Mutating a nanobody against a Triparma glutaredoxin domain protein

A loop glutamate, surrounded in the model by nanobody side chains, was the most distinctive residue of this site on a glutaredoxin domain-containing protein from Triparma. All structures and outcomes here were computed rather than measured, with each effect judged by scoring a predicted interface.

Target sequence: MSSRTNRILLLVSENGGSTSAQQGNTRRCTDLLAAKKVCYTTVDGADVSQKSVRDRLFGISGVRGNYPQMFVMVEGSMEKVEFLGSWEKIEEMNELNDLPEEVLTKNPELVTLDMVFNECESTEK

Starting nanobody: QLQLVESGGGLVQAGGSMRLSCAASRNIEFYQMGWHRQAPGKQRELVAKILGSIALYADSVKGRFTISRDNTKNTVYLQMNSLKVEDTAVYYCAAYDFVKEEFYWGQGTQVTVSS

Computed backbone of the complex, before any changes:
Amino acid sequence: MSSRTNRILLLVSENGGSTSAQQGNTRRCTDLLAAKKVCYTTVDGADVSQKSVRDRLFGISGVRGNYPQMFVMVEGSMEKVEFLGSWEKIEEMNELNDLPEEVLTKNPELVTLDMVFNECESTEK
Amino acid sequence: QLQLVESGGGLVQAGGSMRLSCAASRNIEFYQMGWHRQAPGKQRELVAKILGSIALYADSVKGRFTISRDNTKNTVYLQMNSLKVEDTAVYYCAAYDFVKEEFYWGQGTQVTVSS
């Protein structure tokens, strides 16, 4: 029985409604997820058929119009969705992965991106 | 000031299960809650913590332990399954206060796993 039951949900804007910088950050984010071999589902904020899910995600994050936004579906459930961050926060959490184990042990409140991803579904067989 | 009281520890055979509870004196919704443990002669180590509803685990307990919380009861739980002798330790409930940037700790509850 694996503890890797969570799923990453990525709110993007592929069909307009985002700046060139945000499109670049979205690419960095999907590249990061691929490199870490983490499964994810996308929600396109510009897709009218996904409007209700998008609006719910904006309500959860309190952030509108800043893409990408990363969420965790706890146990793969849309009933338990937590906002992890916009790209700036995700980049910060990713940088924390590089801290020495001693520093992480002395600062147990820190949350690295790998800690979160290690609880998520993997693309590995 | 936040107070934390652990309960549920005791003696259990290897392969057994045990559930720890941590009762908080105040609303815990906005604290980072967690469980830590300290075996004799070792440093205290993180076992599990919960960020919102995202549960995070140490590698040594992943798949065997489950952290949860019930904000309506101001209580955090640790369900421990498939216990090993190596899990023997004093288990502490912890709350991280983001405003004060400080931890609050419970008194600890002993868990002893016999072979």

Numbering runs sequentially along each chain, with no antibody scheme. The glutamate was target E109, and the binder's Q32, Y96 and F103 all rested against it. Binder H36 and F103 touched the neighbouring P108, while binder K49 hydrogen bonded to the loop's backbone. Hydrophobic side chains of CDR2 met target V72, V111, M115 and V116, and the binder's framework K62 formed a salt bridge with target E119. Each step made one mutation in the template, meaning the best design up to that point.

Step 1 made Q32Y in CDR1, where the glutamine lay against target E109 and hydrogen bonded to its backbone. The variant ranked far lower. It could not be placed reliably on the target, perhaps because an aromatic ring was too bulky beside the loop.

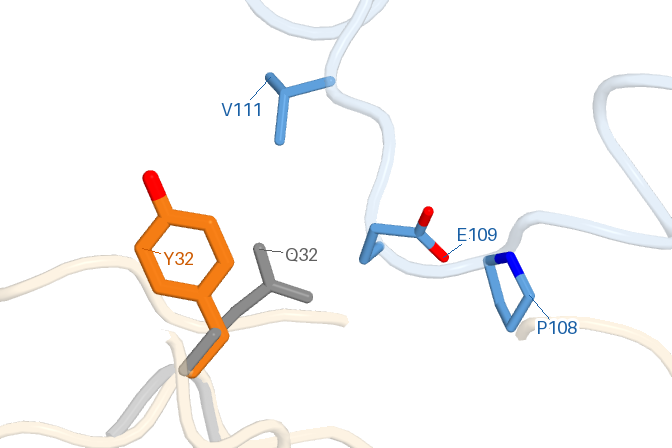
Q32Y near target P108, E109 and V111, with the old side chain gray, the new one orange and target residues blue. Dashes in these pictures mark polar contacts in a single prediction; only those that persist from model to model count as bonds in the text.

Step 2 replaced the same glutamine with leucine, Q32L. The modelled interaction became much stronger, and this variant became the template. L32 still lay against target E109 but made no hydrogen bond, and binder Y57 lost its backbone hydrogen bond to target E119. A nonpolar side chain of similar size may have fitted the loop well enough to outweigh those losses.

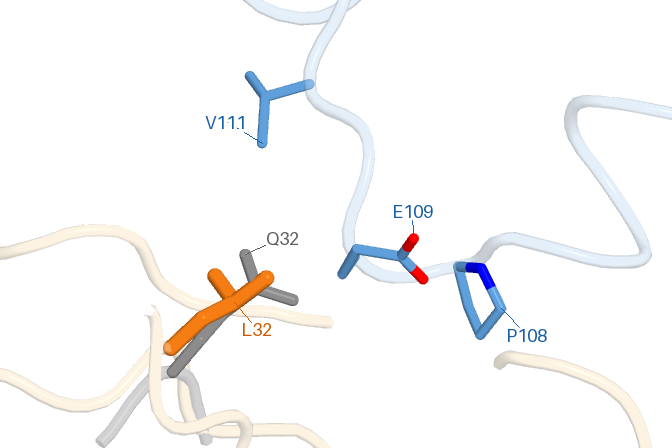
Q32L beside target P108, E109 and V111.

Step 3 tested Y96R in CDR3, removing a tyrosine that leaned on target E109. The result was far inferior by the score, with no dependable pose. Arginine can pair with glutamate, but the flat ring probably offered a fit that opposite charge could not replace.

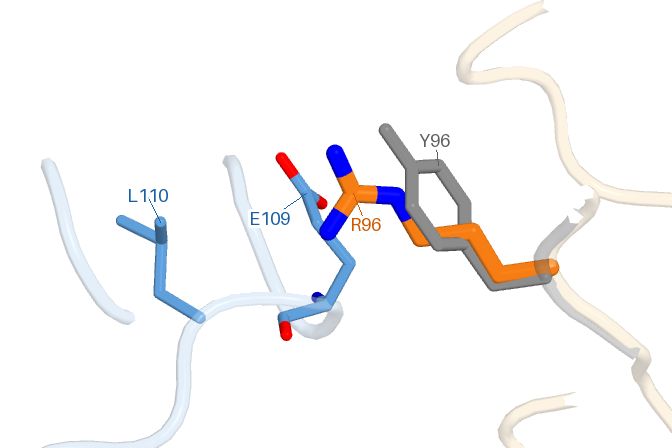
Y96R overlaid on the template's pose, with target E109 and L110.

Step 4 introduced Y57W in CDR2, where the tyrosine now only grazed target E119. This design was predicted to bind worse. Tryptophan made fuller contact with E119, so the contacts alone did not explain the decline.

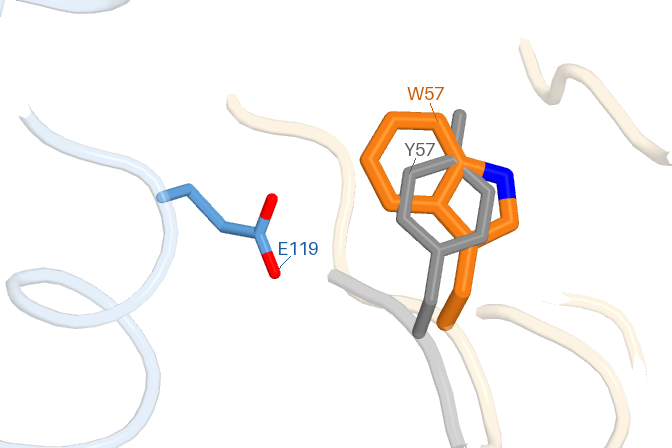
Y57W next to target E119.

Step 5 made L56I at a CDR2 leucine that touched target V111, M115 and V116. It ranked higher and was carried forward with Q32L. I56 kept only the M115 contact, while binder T66 in the framework gained one with target M1. Isoleucine branches closer to the backbone at the same size, which may have seated the binder more favourably against the target helix.

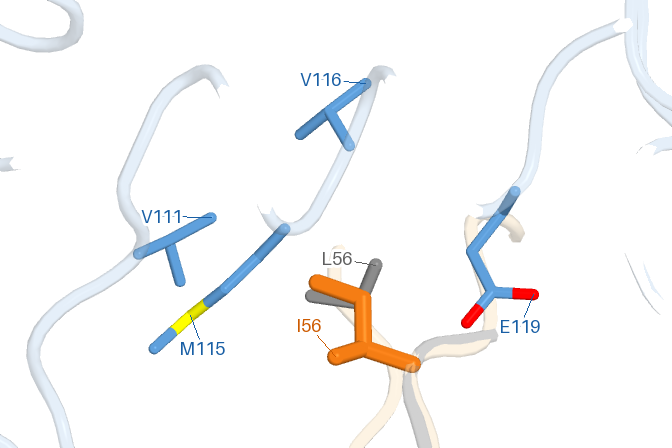
L56I among target V111, M115, V116 and E119.

Step 6 changed the adjacent alanine, which scarcely reached target E119, through A55T. The mutation was expected to hurt badly. Threonine came no closer to a real contact, and the binder lost both L51 against target V111 and T66 against target M1. The larger side chain may have disturbed how CDR2 sat.

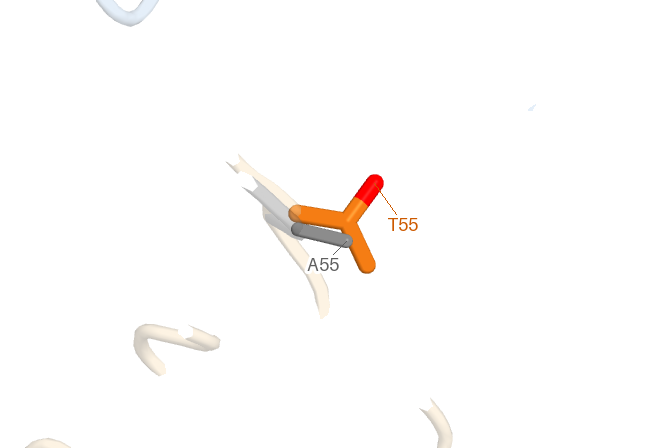
A55T, with no target residue near enough to draw.

Step 7 shortened the leucine resting on target E109 with L32V. The modelled interaction weakened sharply, and no trustworthy pose emerged. Valine is also hydrophobic, so the position probably depended on reach and shape as well as nonpolar character.

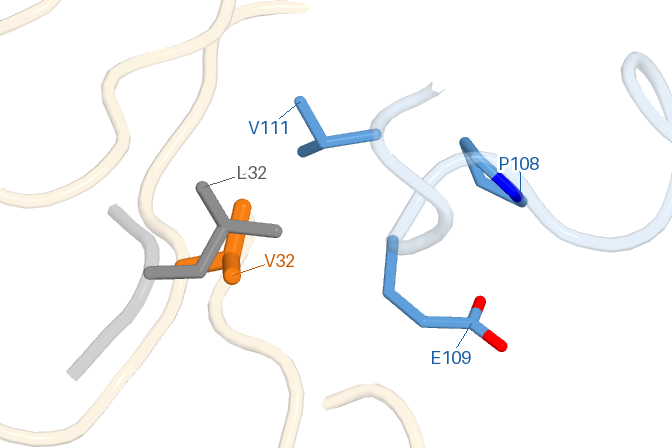
L32V alongside target P108, E109 and V111.

Step 8 tried A55Y at the alanine on the fringe of target E119. The variant ranked far below the template. Tyrosine still only brushed E119, although binder K62 gained a hydrogen bond to the backbone of target N118 and binder W105 met target P108. Those gains did not explain the result, but together with A55T it suggested little room for more than alanine.

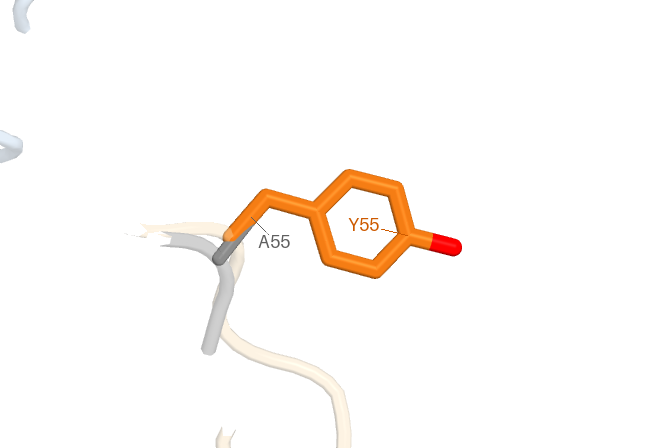
A55Y, with no target residue within drawing distance.

Step 9 used I56V to trim the isoleucine touching target M115. Predicted binding was much worse. V56 still touched M115, leaving no obvious cause in the contacts, though the smaller side chain may have filled the space less completely.

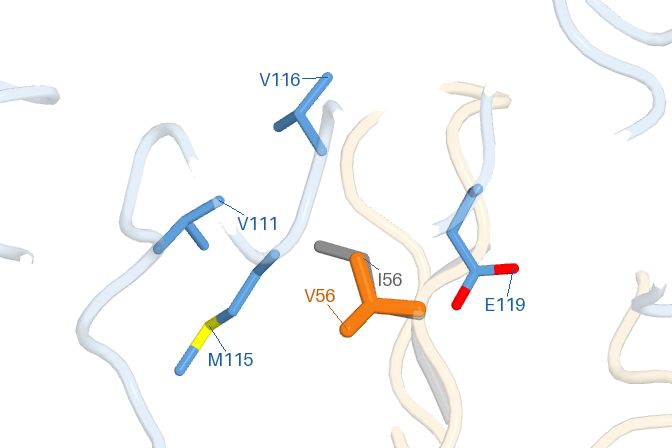
I56V with target V111, M115, V116 and E119.

Step 10 made K49Q in CDR2, where lysine hydrogen bonded to the backbone of target P108 and L110. By the score this was far inferior, and the binder's placement became uncertain. Glutamine can donate hydrogen bonds, but it is shorter and neutral, so it probably could not engage the loop's carbonyl oxygens as lysine did.

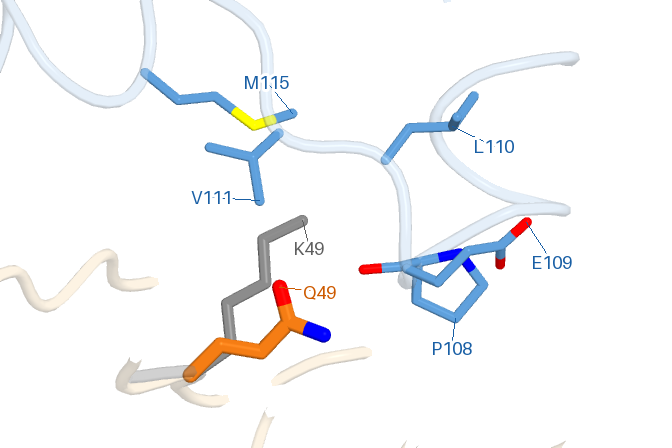
K49Q superimposed on the template's pose, near target P108, E109, L110, V111 and M115.

Step 11 put aspartate in place of the leucine against target E109, L32D. The design ranked far lower and had no reliable pose. A short, negatively charged side chain would likely both lose the packing and repel the glutamate.

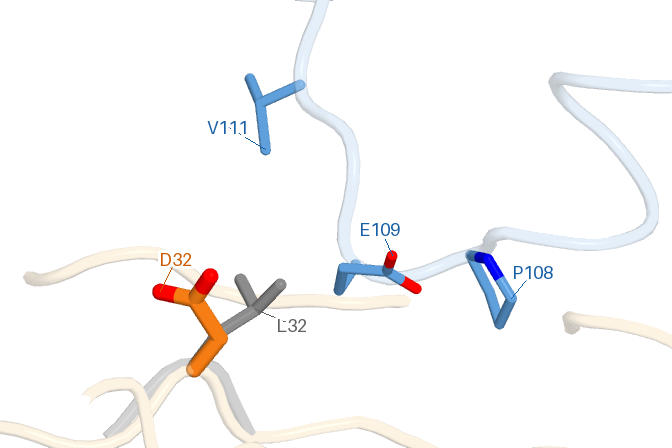
L32D laid over the template's pose, beside target P108, E109 and V111.

Step 12 added a side chain with G52L, at a CDR2 glycine in marginal contact with target E82. The modelled interaction got weaker, even though L52 now lay against E82. Covering a charged residue with a nonpolar group may have carried a cost, or the binder's loop may have needed glycine's backbone freedom.

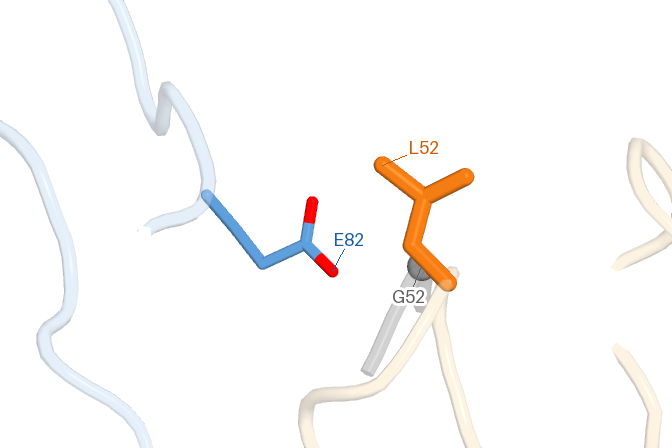
G52L next to target E82.

Step 13 tested I54V, where the CDR2 isoleucine sat against target V72 and E82. The variant was inferior by the score. Valine retained both partners, but the pose shifted, suggesting that the binder had to move to keep them with a shorter side chain.

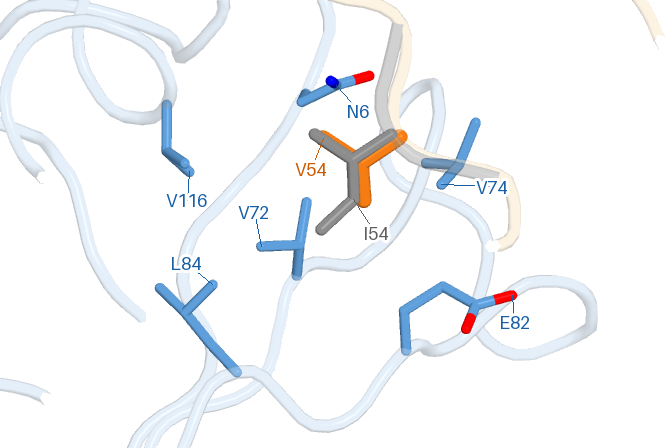
I54V amid target N6, V72, V74, E82, L84 and V116.

Step 14 exchanged the leucine on target E109 for the starting glutamine, L32Q, now with I56 present. It was predicted to bind worse. Q32 touched E109 and recovered the hydrogen bond to its backbone, while binder T66 lost target M1. As in step 2, nonpolar packing appeared to be worth more here than that bond.

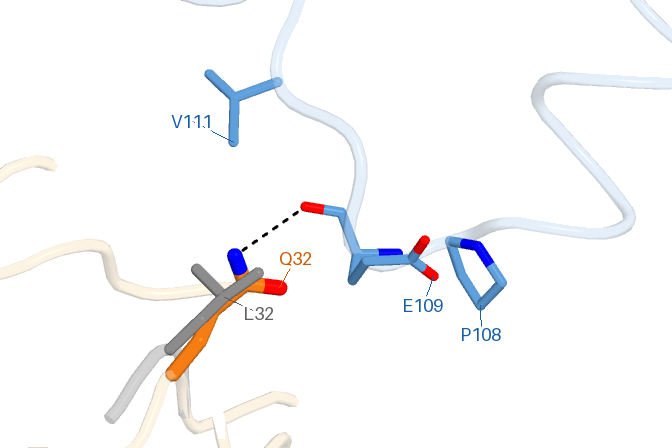
L32Q near target P108, E109 and V111.

Step 15 repeated Y96R, removing the ring from target E109 in a template that now included I56. It again ranked far lower, without a credible pose. The apparent preference for tyrosine over arginine therefore held with either leucine or isoleucine at binder position 56.

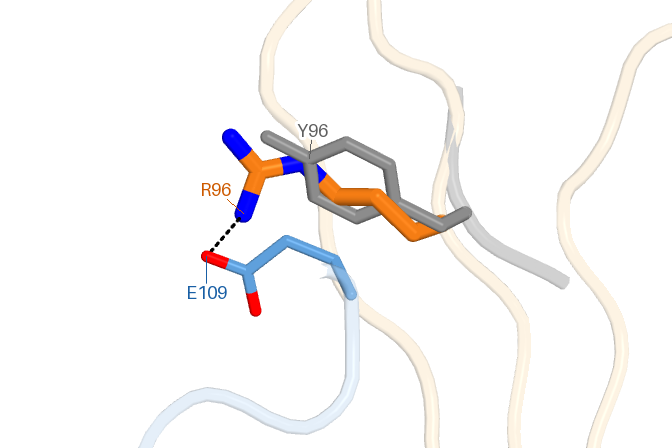
Y96R beside target E109.

Step 16 enlarged the isoleucine on target M115 with I56Y. This was expected to hurt greatly. Tyrosine reached target V111, M115 and V116, but the binder moved, separating its L51 from target V111 and its T66 from target M1. The ring probably made room for itself at the expense of the surrounding fit.

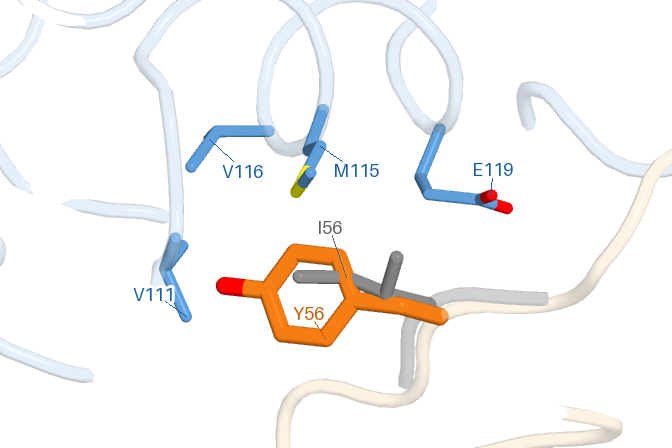
I56Y among target V111, M115, V116 and E119.

Step 17 reversed a charge with K49E, at the lysine bonded to the backbone of target P108 and L110. The modelled interaction became far weaker, and no convincing complex was predicted. A carboxylate cannot donate those hydrogen bonds and would probably be repelled by the carbonyl oxygens.

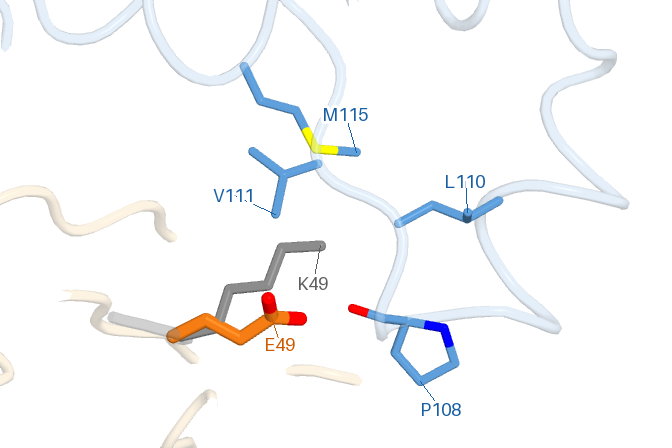
K49E placed on the template's pose, with target P108, L110, V111 and M115.

Step 18 made L51F at the CDR2 leucine resting on target V111. It ranked lower. Phenylalanine kept the V111 contact, but binder T66 lost target M1, so the larger ring may have subtly altered how the surfaces met.

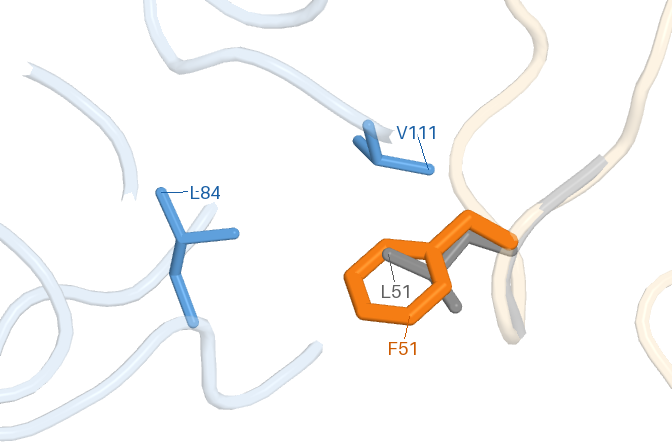
L51F near target L84 and V111.

The best design overall was the template from step 5, carrying Q32L and L56I. It ranked far above the starting nanobody, and its interface was predicted with confidence.

Final nanobody: QLQLVESGGGLVQAGGSMRLSCAASRNIEFYLMGWHRQAPGKQRELVAKILGSIAIYADSVKGRFTISRDNTKNTVYLQMNSLKVEDTAVYYCAAYDFVKEEFYWGQGTQVTVSS

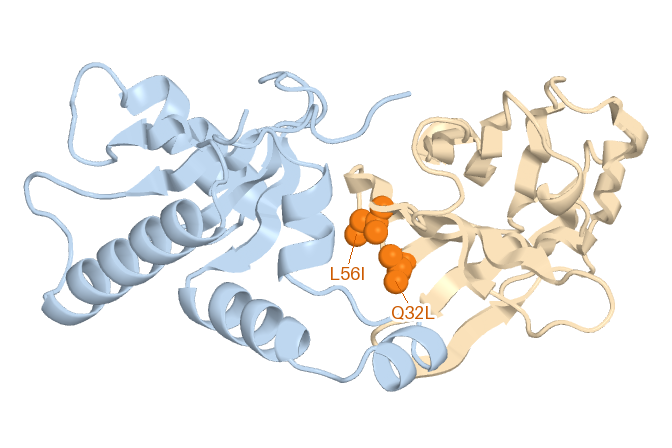
The whole final complex, with the target pale blue, the binder pale orange and the side chains from Q32L and L56I as orange spheres.

The predictions favored a binder that held the target loop from P108 to V111 with a mixture of backbone hydrogen bonds and close packing. That meant lysine at binder position 49 to reach the backbone, tyrosine at 96 against target E109, and leucine at 32, where glutamine was a weaker option and short, acidic or aromatic replacements fared very poorly. Binder H36 and F103 also touched this loop, and K62 paired with target E119, but none of these was mutated, so their importance remained untested.

Along the binder's CDR2, the predictions favored medium-sized aliphatic side chains: L51 on target V111, I54 on target V72 and E82, and I56 on target M115. They also favored keeping G52 and A55 small and leaving Y57 as tyrosine. The changes to avoid were trimming either isoleucine to valine, putting aromatic rings at 51 or 56, removing the lysine at 49, and trading the ring at 96 for arginine. On this target, a side chain's modelled fit appeared to matter more than an extra contact or a promising charge.